# Substitutions in a minibinder against a universal stress protein

The target is a nucleotide-binding universal stress UspA family protein from Polynucleobacter.

Target sequence: MFKHLLVPVDGSDVSKKSLKKVAALAKSDKAAITLTYVSDPTPPMVYSDSTMGYGISQKDHQKVCAAFATDVFKKSIALLGAGIKVNTVHISNSDLSEGILDAAKKAKADVIVMASHKRTGIKGLLLGSEAHQVIVHAKLPVLVLS

Starting binder sequence: MRRRRRLSPEQAVELFEFYLRFLLKKFRESPGVSIDDFIRLVYRFKRQFIEYGAAYPFDFNENLRPLFEAQVEAVIEEAKQ

This is the structural model for those sequences.
Amino acid sequence: MFKHLLVPVDGSDVSKKSLKKVAALAKSDKAAITLTYVSDPTPPMVYSDSTMGYGISQKDHQKVCAAFATDVFKKSIALLGAGIKVNTVHISNSDLSEGILDAAKKAKADVIVMASHKRTGIKGLLLGSEAHQVIVHAKLPVLVLS
Amino acid sequence: MRRRRRLSPEQAVELFEFYLRFLLKKFRESPGVSIDDFIRLVYRFKRQFIEYGAAYPFDFNENLRPLFEAQVEAVIEEAKQ
């Protein structure tokens, strides 16, 4: 049915648990996967501490984000297991949903597959705000795994 | 309100370690910076990361503080070598 899944990952336990289901779906459809990680372009420290020369610059922040993304991808690929064509794309965007949608467009994915952030409420499961924002703005199918 | 991704506590601790490793590398490449200046920077960064949601917001729990402190202590000890 689907041939190219866009799968946002973040290294959380929820994300890691969903990857077994993602792997099963990809194998069943013989689909490729693009993993995406969205980092915030805003560095944690501003350049205001020039007297020490050790603040985290924009360039430094980008390097840390790239290293972290690489680590998340490596762990995610290991969890997906063998036999699946996997690509990765790291997006820098302060809005997570925009970053996910941008990654899907760049990868030419035909579906976005997202983990559900289960929250126990008075009336049961609540859909996470990230998945909600993607669904509202997506121009392609979104599959939410719970 | 911003729709920023929130990290799990485990992700926050891991991300913090990546920043600390970067700061240590930068310190070792900067022969004019004293160990005292490095220590001051690392503690300021820890405060900013925990209190201001550094690169990503997360729900800080006081039970996590020893994990962040252990990482700071380890990087400072490594810097003294």

All structures and binding outcomes here are computed predictions rather than measurements.

## R5K+E14Q+F27Y+L41F

Problem: What does R5K+E14Q+F27Y+L41F do, spread across the binder's N-terminal loop and first two helices?

Solution: The design ranks about the same, so the starting binder remains the current lead. K5 trades contacts with target Y37 and V38 for a salt bridge to D10. Q14 and F41 also switch partners, while Y27 loses target Y54. Gains and losses may cancel.

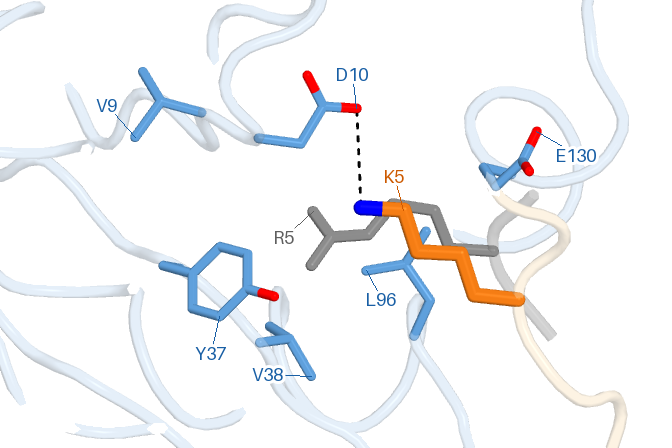
R5K beside target D10, Y37 and V38, with the old side chain gray, the new one orange and target residues blue. Throughout, dashed lines are the polar contacts of just the one model drawn; a bond that most other predictions lack is treated as absent in the text.

## Y19I+L23Y

Problem: What if Y19I+L23Y moves a tyrosine one turn along helix 1?

Solution: The design ranks far lower and is dropped. Binder Y19 originally rests against target P44, I56 and V64 and hydrogen-bonds to H61, while binder L23 meets target I56. The variant cannot be placed reliably, so its contacts offer no explanation.

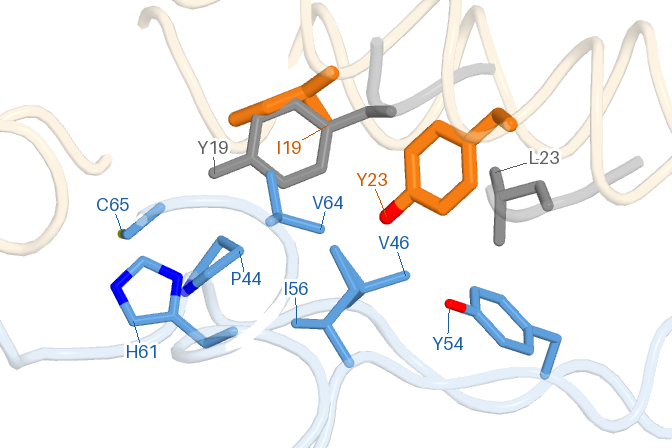
Y19I+L23Y with target P44, I56, H61 and V64.

## R5N+L7R+Q48A+Y52Q

Problem: How does R5N+L7R+Q48A+Y52Q fare, with three substitutions in loops and one in helix 2?

Solution: It is predicted to bind more tightly and becomes the current lead. R7, replacing an unengaged leucine, takes over position 5's hydrogen bond to the target's V38 backbone. Both N5 and R7 lie against target L96, whereas A48 and Q52 only graze the surface. No single substitution can be credited.

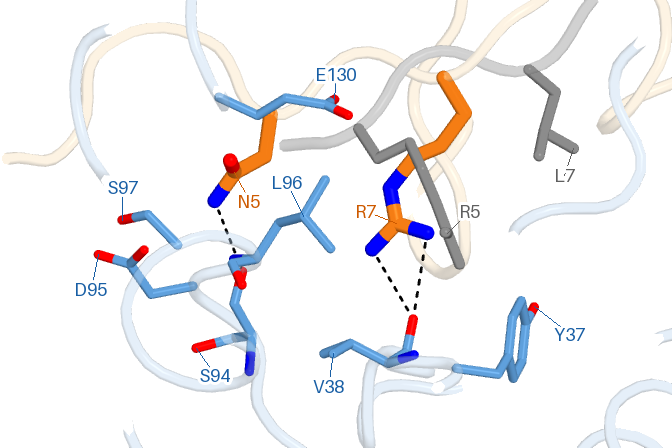
R5N+L7R near target V38 and L96.

## N5H

Problem: Does N5H, in the N-terminal loop, change anything on its own?

Solution: The design ranks higher and is carried forward. Both side chains touch target L96, so the direct contacts leave the gain unexplained. Binder R2 gains a salt bridge to target E98, suggesting that the loop settles differently.

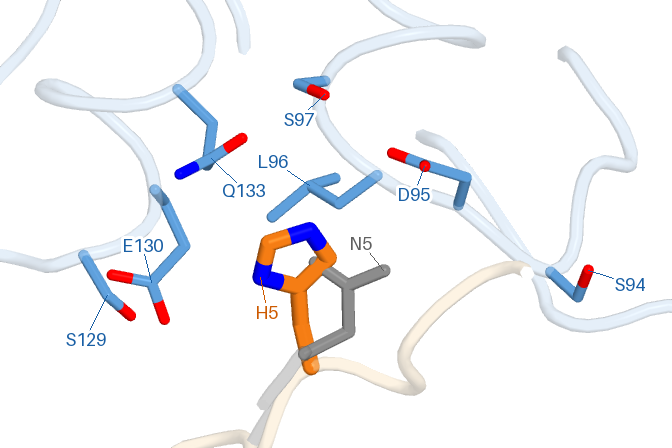
N5H amid target L96, S129 and E130.

## R2E+Q11L

Problem: What follows when R2E+Q11L reverses a loop charge and makes a helix 1 position nonpolar?

Solution: Predicted binding weakens, and the current lead stays. E2 loses the salt bridge to target E98, as expected for two acids. L11 still sits against target D10 and S12, but its side chain cannot replace glutamine's hydrogen bond to the D10 backbone.

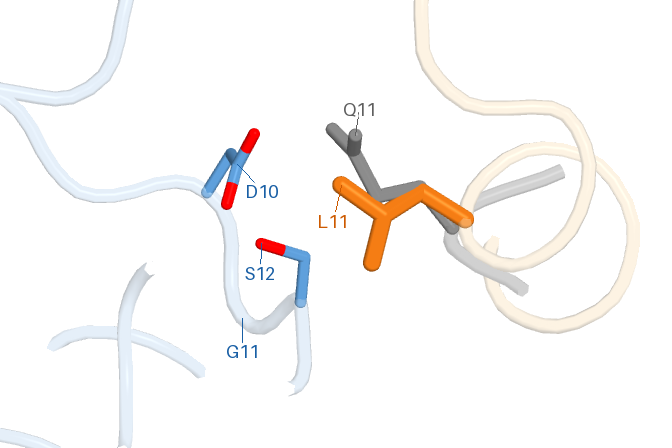
Q11L beside target D10, G11 and S12.

## R7Q+E14D

Problem: Where does R7Q+E14D rank, with shorter side chains in the loop and helix 1?

Solution: It ranks lower and is set aside. D14 keeps glutamate's contact with target F68, but Q7 loses the hydrogen bond to the target's V38 backbone. Arginine's reach may matter here.

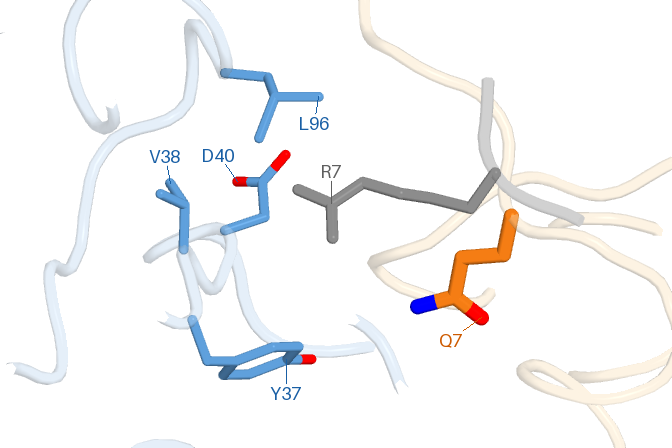
R7Q near target V38 and L96.

## Y19M

Problem: What happens when Y19M swaps a ring for a flexible chain in helix 1?

Solution: The design is predicted to bind more weakly and is not kept. M19 retains target V64 but loses P44, I56 and the hydrogen bond to H61. Tyrosine's combination of ring and hydroxyl appears to suit this partly polar site.

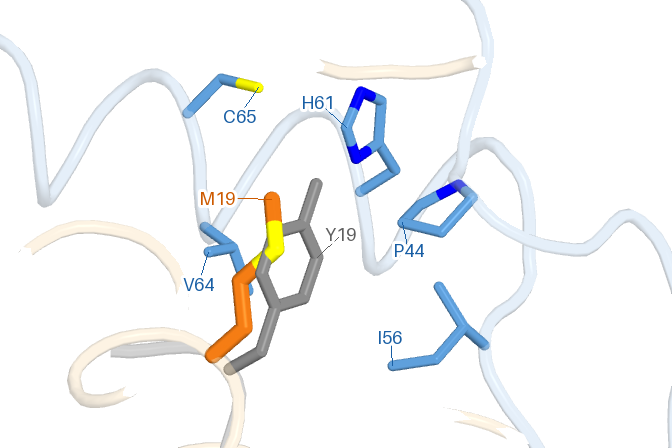
Y19M among target P44, I56, H61 and V64.

## R2H+Y19I+R44A+A54V

Problem: How does R2H+Y19I+R44A+A54V, spanning two loops and two helices, compare?

Solution: It falls far below the current lead. I19 reaches only target I56. H2 and A44 give up salt bridges to target E98 and D49, respectively, and V54 loses target P44. With so many losses, the cause cannot be isolated.

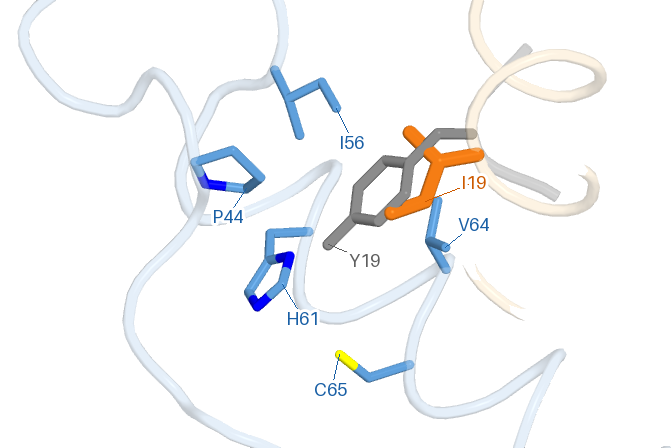
Y19I with target P44, I56 and H61.

## F27Y+A55G

Problem: F27Y+A55G adds a hydroxyl in helix 1 and removes a loop methyl group; what results?

Solution: Weaker binding is predicted, so neither is kept. G55 loses alanine's contact with target P44 and may loosen the loop. Position 27 stays peripheral, brushing target M52 instead of Y54.

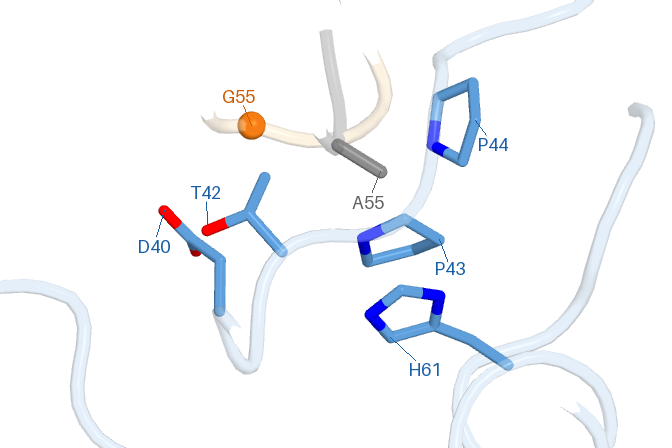
A55G near target D40, T42 and P44.

## Q11H+L15F

Problem: What comes of placing two rings on helix 1 through Q11H+L15F?

Solution: The design ranks higher and becomes the current lead. H11 preserves the hydrogen bond to the target's D10 backbone while adding contacts with Y37 and F68. F15 reaches target V64 as well as F68. Together, the rings plausibly cover this hydrophobic patch more fully.

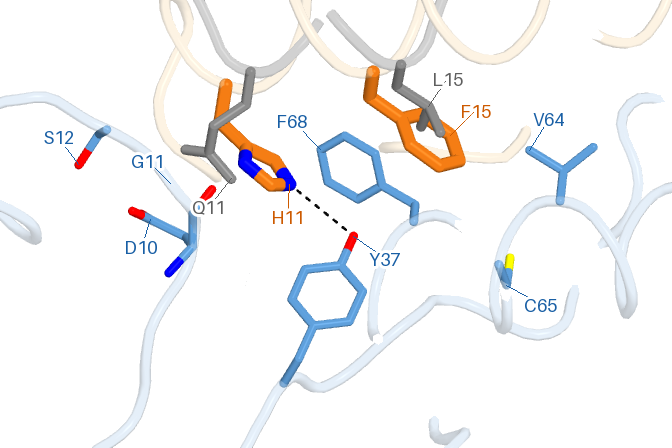
Q11H+L15F with target D10, Y37, V64 and F68.

## H11F+F18W

Problem: Does ring type matter when H11F+F18W alters helix 1?

Solution: The pair ranks lower and is discarded. W18 meets the same target residues as phenylalanine: A67, F68 and D71. F11 keeps target Y37 and F68 but loses the D10 hydrogen bond, the likelier cost.

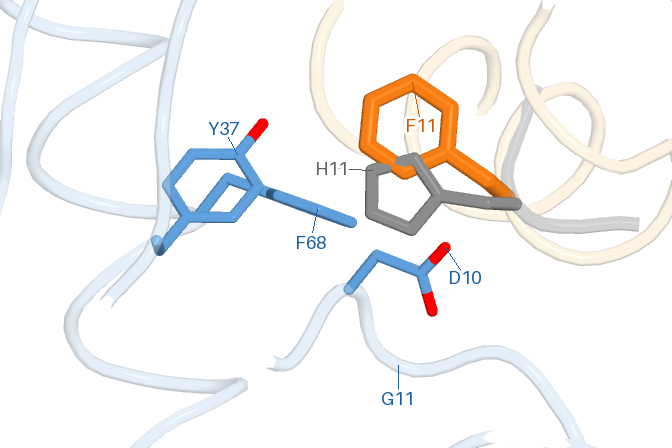
H11F beside target D10, Y37 and F68.

## E10R+E14D+Y19E+R44K

Problem: How does the binder respond when E10R+E14D+Y19E+R44K rearranges charges on helices 1 and 2?

Solution: It is expected to bind more weakly, leaving the current lead unchanged. K44 forms a salt bridge with target D49, but E19 only skims target P44 and V64 and loses H61. A carboxylate probably fits poorly beside those nonpolar side chains.

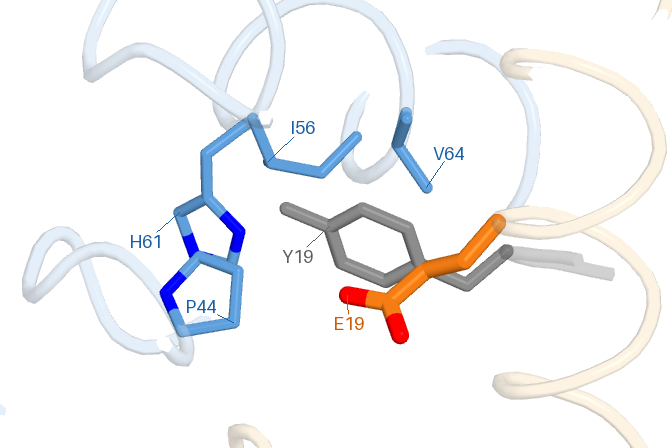
Y19E among target P44, H61 and V64.

## R3K+S34P

Problem: What do the two loop substitutions R3K+S34P do?

Solution: Predicted binding tightens, and both join the current lead. K3 lies against target D95, which arginine only grazes. Position 34 has no lasting target contact before or after. Proline might stiffen its loop, but the contacts do not settle the cause.

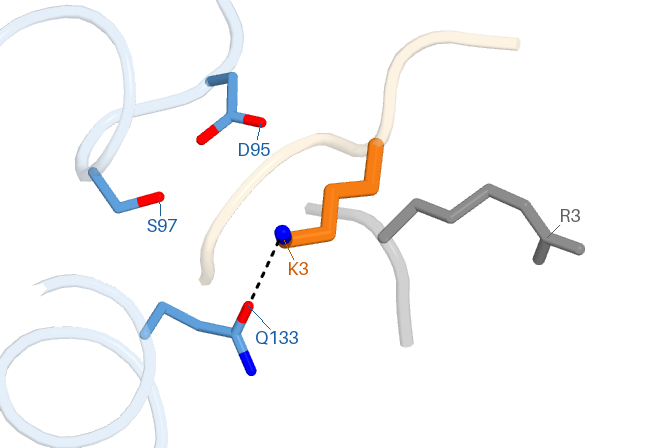
R3K near target D95, S97 and Q133.

## R7L+F15L

Problem: What if R7L+F15L restores two original leucines, in the loop and helix 1?

Solution: The design ranks far lower and is dropped. L7 loses the hydrogen bond to target V38, and L15 loses target V64. The binder also shifts, and its H11 no longer bonds to target D10, suggesting that these contacts support one another.

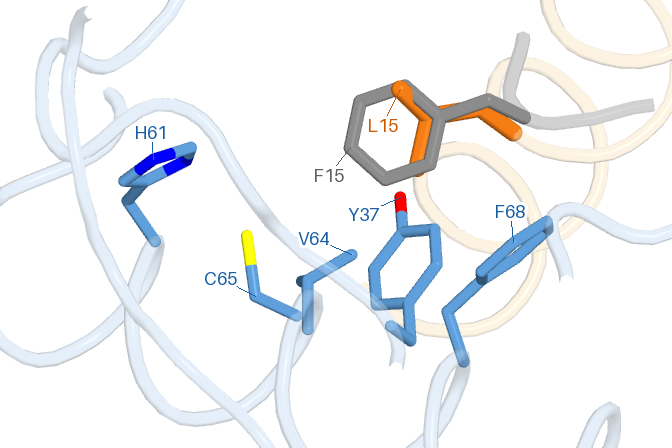
F15L beside target V64 and F68.

## R4K+H5R+E14R+F27W

Problem: Where does R4K+H5R+E14R+F27W land, with a more positive loop and helix 1?

Solution: It ranks below the current lead. K4 keeps the salt bridge to target D40, and W27 still meets target Y54. However, R5 loses target S129 and E130, while R14 approaches target K16 and K75, which may repel it.

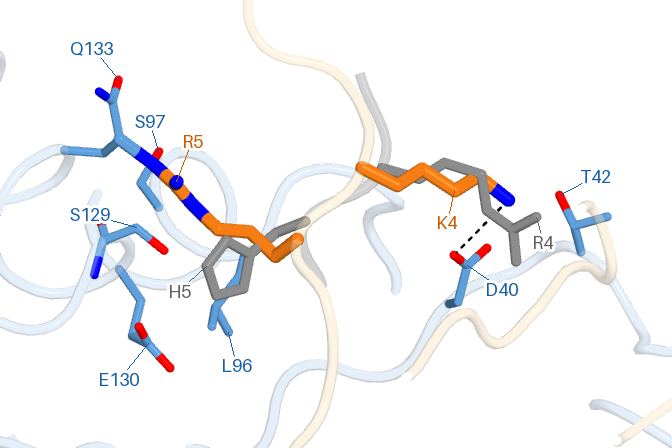
R4K+H5R with target D40, L96, S129 and E130.

## Y19M in a new background

Problem: How does Y19M behave now that binder F15 sits one helical turn away?

Solution: Binding is again predicted to weaken, so tyrosine stays. This time M19 touches target P44, I56 and V64, yet still lacks the H61 hydrogen bond. Nonpolar contact alone seems insufficient.

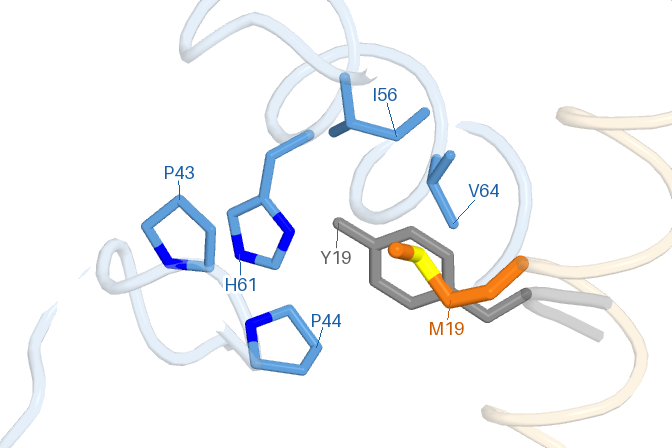
Y19M with target P44, I56, H61 and V64.

## H11Q+F27M+D37T+L41T

Problem: What is the effect of H11Q+F27M+D37T+L41T across helices 1 and 2?

Solution: The design ranks lower and is set aside. Q11 keeps the hydrogen bond to target D10 but loses Y37 and F68. M27, T37 and T41 all meet target Y54, but the small threonine at 41 gives up leucine's contacts with target Y47, G55 and I56. Reduced packing is a plausible cause.

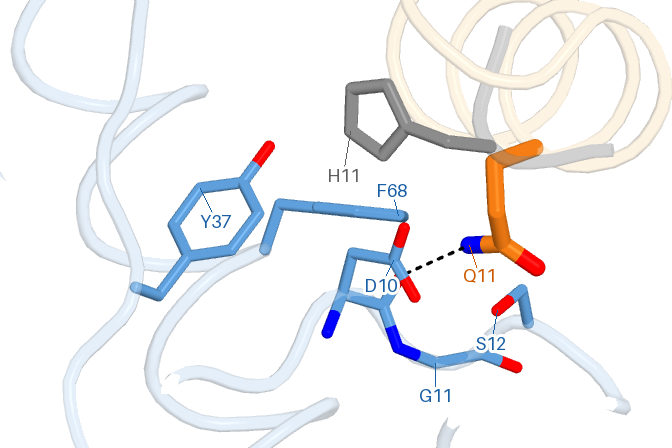
H11Q near target D10, Y37 and F68.

## F18L+A48L

Problem: F18L+A48L shrinks a helix 1 side chain and enlarges one on helix 2; what is the balance?

Solution: Predicted binding is essentially unchanged, and the current lead stands. L18 retains target A67 and F68 but not D71, while L48, like alanine, touches target M45. Both positions may be tolerant, or their effects may offset.

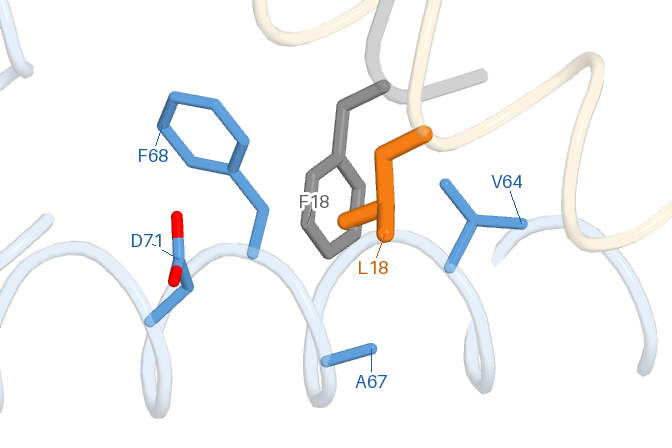
F18L beside target A67, F68 and D71.

## H5N

Problem: What happens when H5N returns asparagine to the N-terminal loop?

Solution: The design ranks about level, and histidine is retained. N5 loses target S129 and E130 but hydrogen-bonds to the backbone of target L96 and S97, perhaps compensating. Histidine's earlier advantage appears to depend on the surrounding sequence.

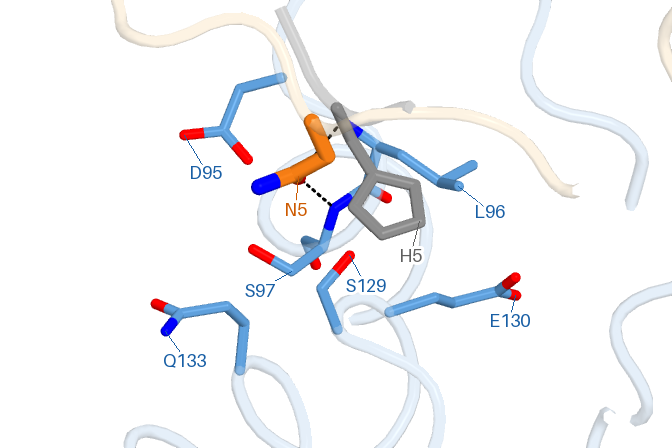
H5N amid target L96, S97, S129 and E130.

## The resulting design

The best design carries R3K+R5H+L7R+Q11H+L15F+S34P+Q48A+Y52Q. It ranks far higher than the starting binder, and its interface is predicted with confidence.

Final binder sequence: MRKRHRRSPEHAVEFFEFYLRFLLKKFRESPGVPIDDFIRLVYRFKRAFIEQGAAYPFDFNENLRPLFEAQVEAVIEEAKQ

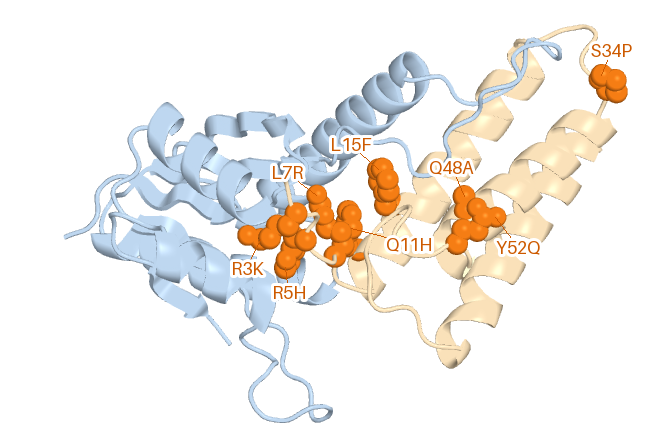
The final complex, with the target pale blue, the binder pale orange and side chains that differ from the start as orange spheres.

## What this target wants from a binder

The predictions favor an aromatic face on helix 1 that combines packing with hydrogen bonds. Binder Y19 has the clearest support, contacting target P44 and V64 while bonding to H61. Binder H11 similarly links the target's D10 backbone with Y37 and F68, and binder F15 covers target V64 and F68.

In the N-terminal loop, the favored designs have a long donor, R7, reaching target V38, and basic R2 and R4 facing target E98 and D40. On helix 2, they keep hydrophobic L41 and F45 against the target loop spanning P44 to I56. Binder position 5 accepts histidine or asparagine in the final background, and positions 18 and 48 jointly accept leucine.

Above all, the predictions argue against replacing binder Y19. Less certainly, because those substitutions come in groups, they disfavor removing the hydrogen bonds at binder positions 7 and 11, shrinking 15, 41 or 55, and placing an acid at 2 or arginine at 14.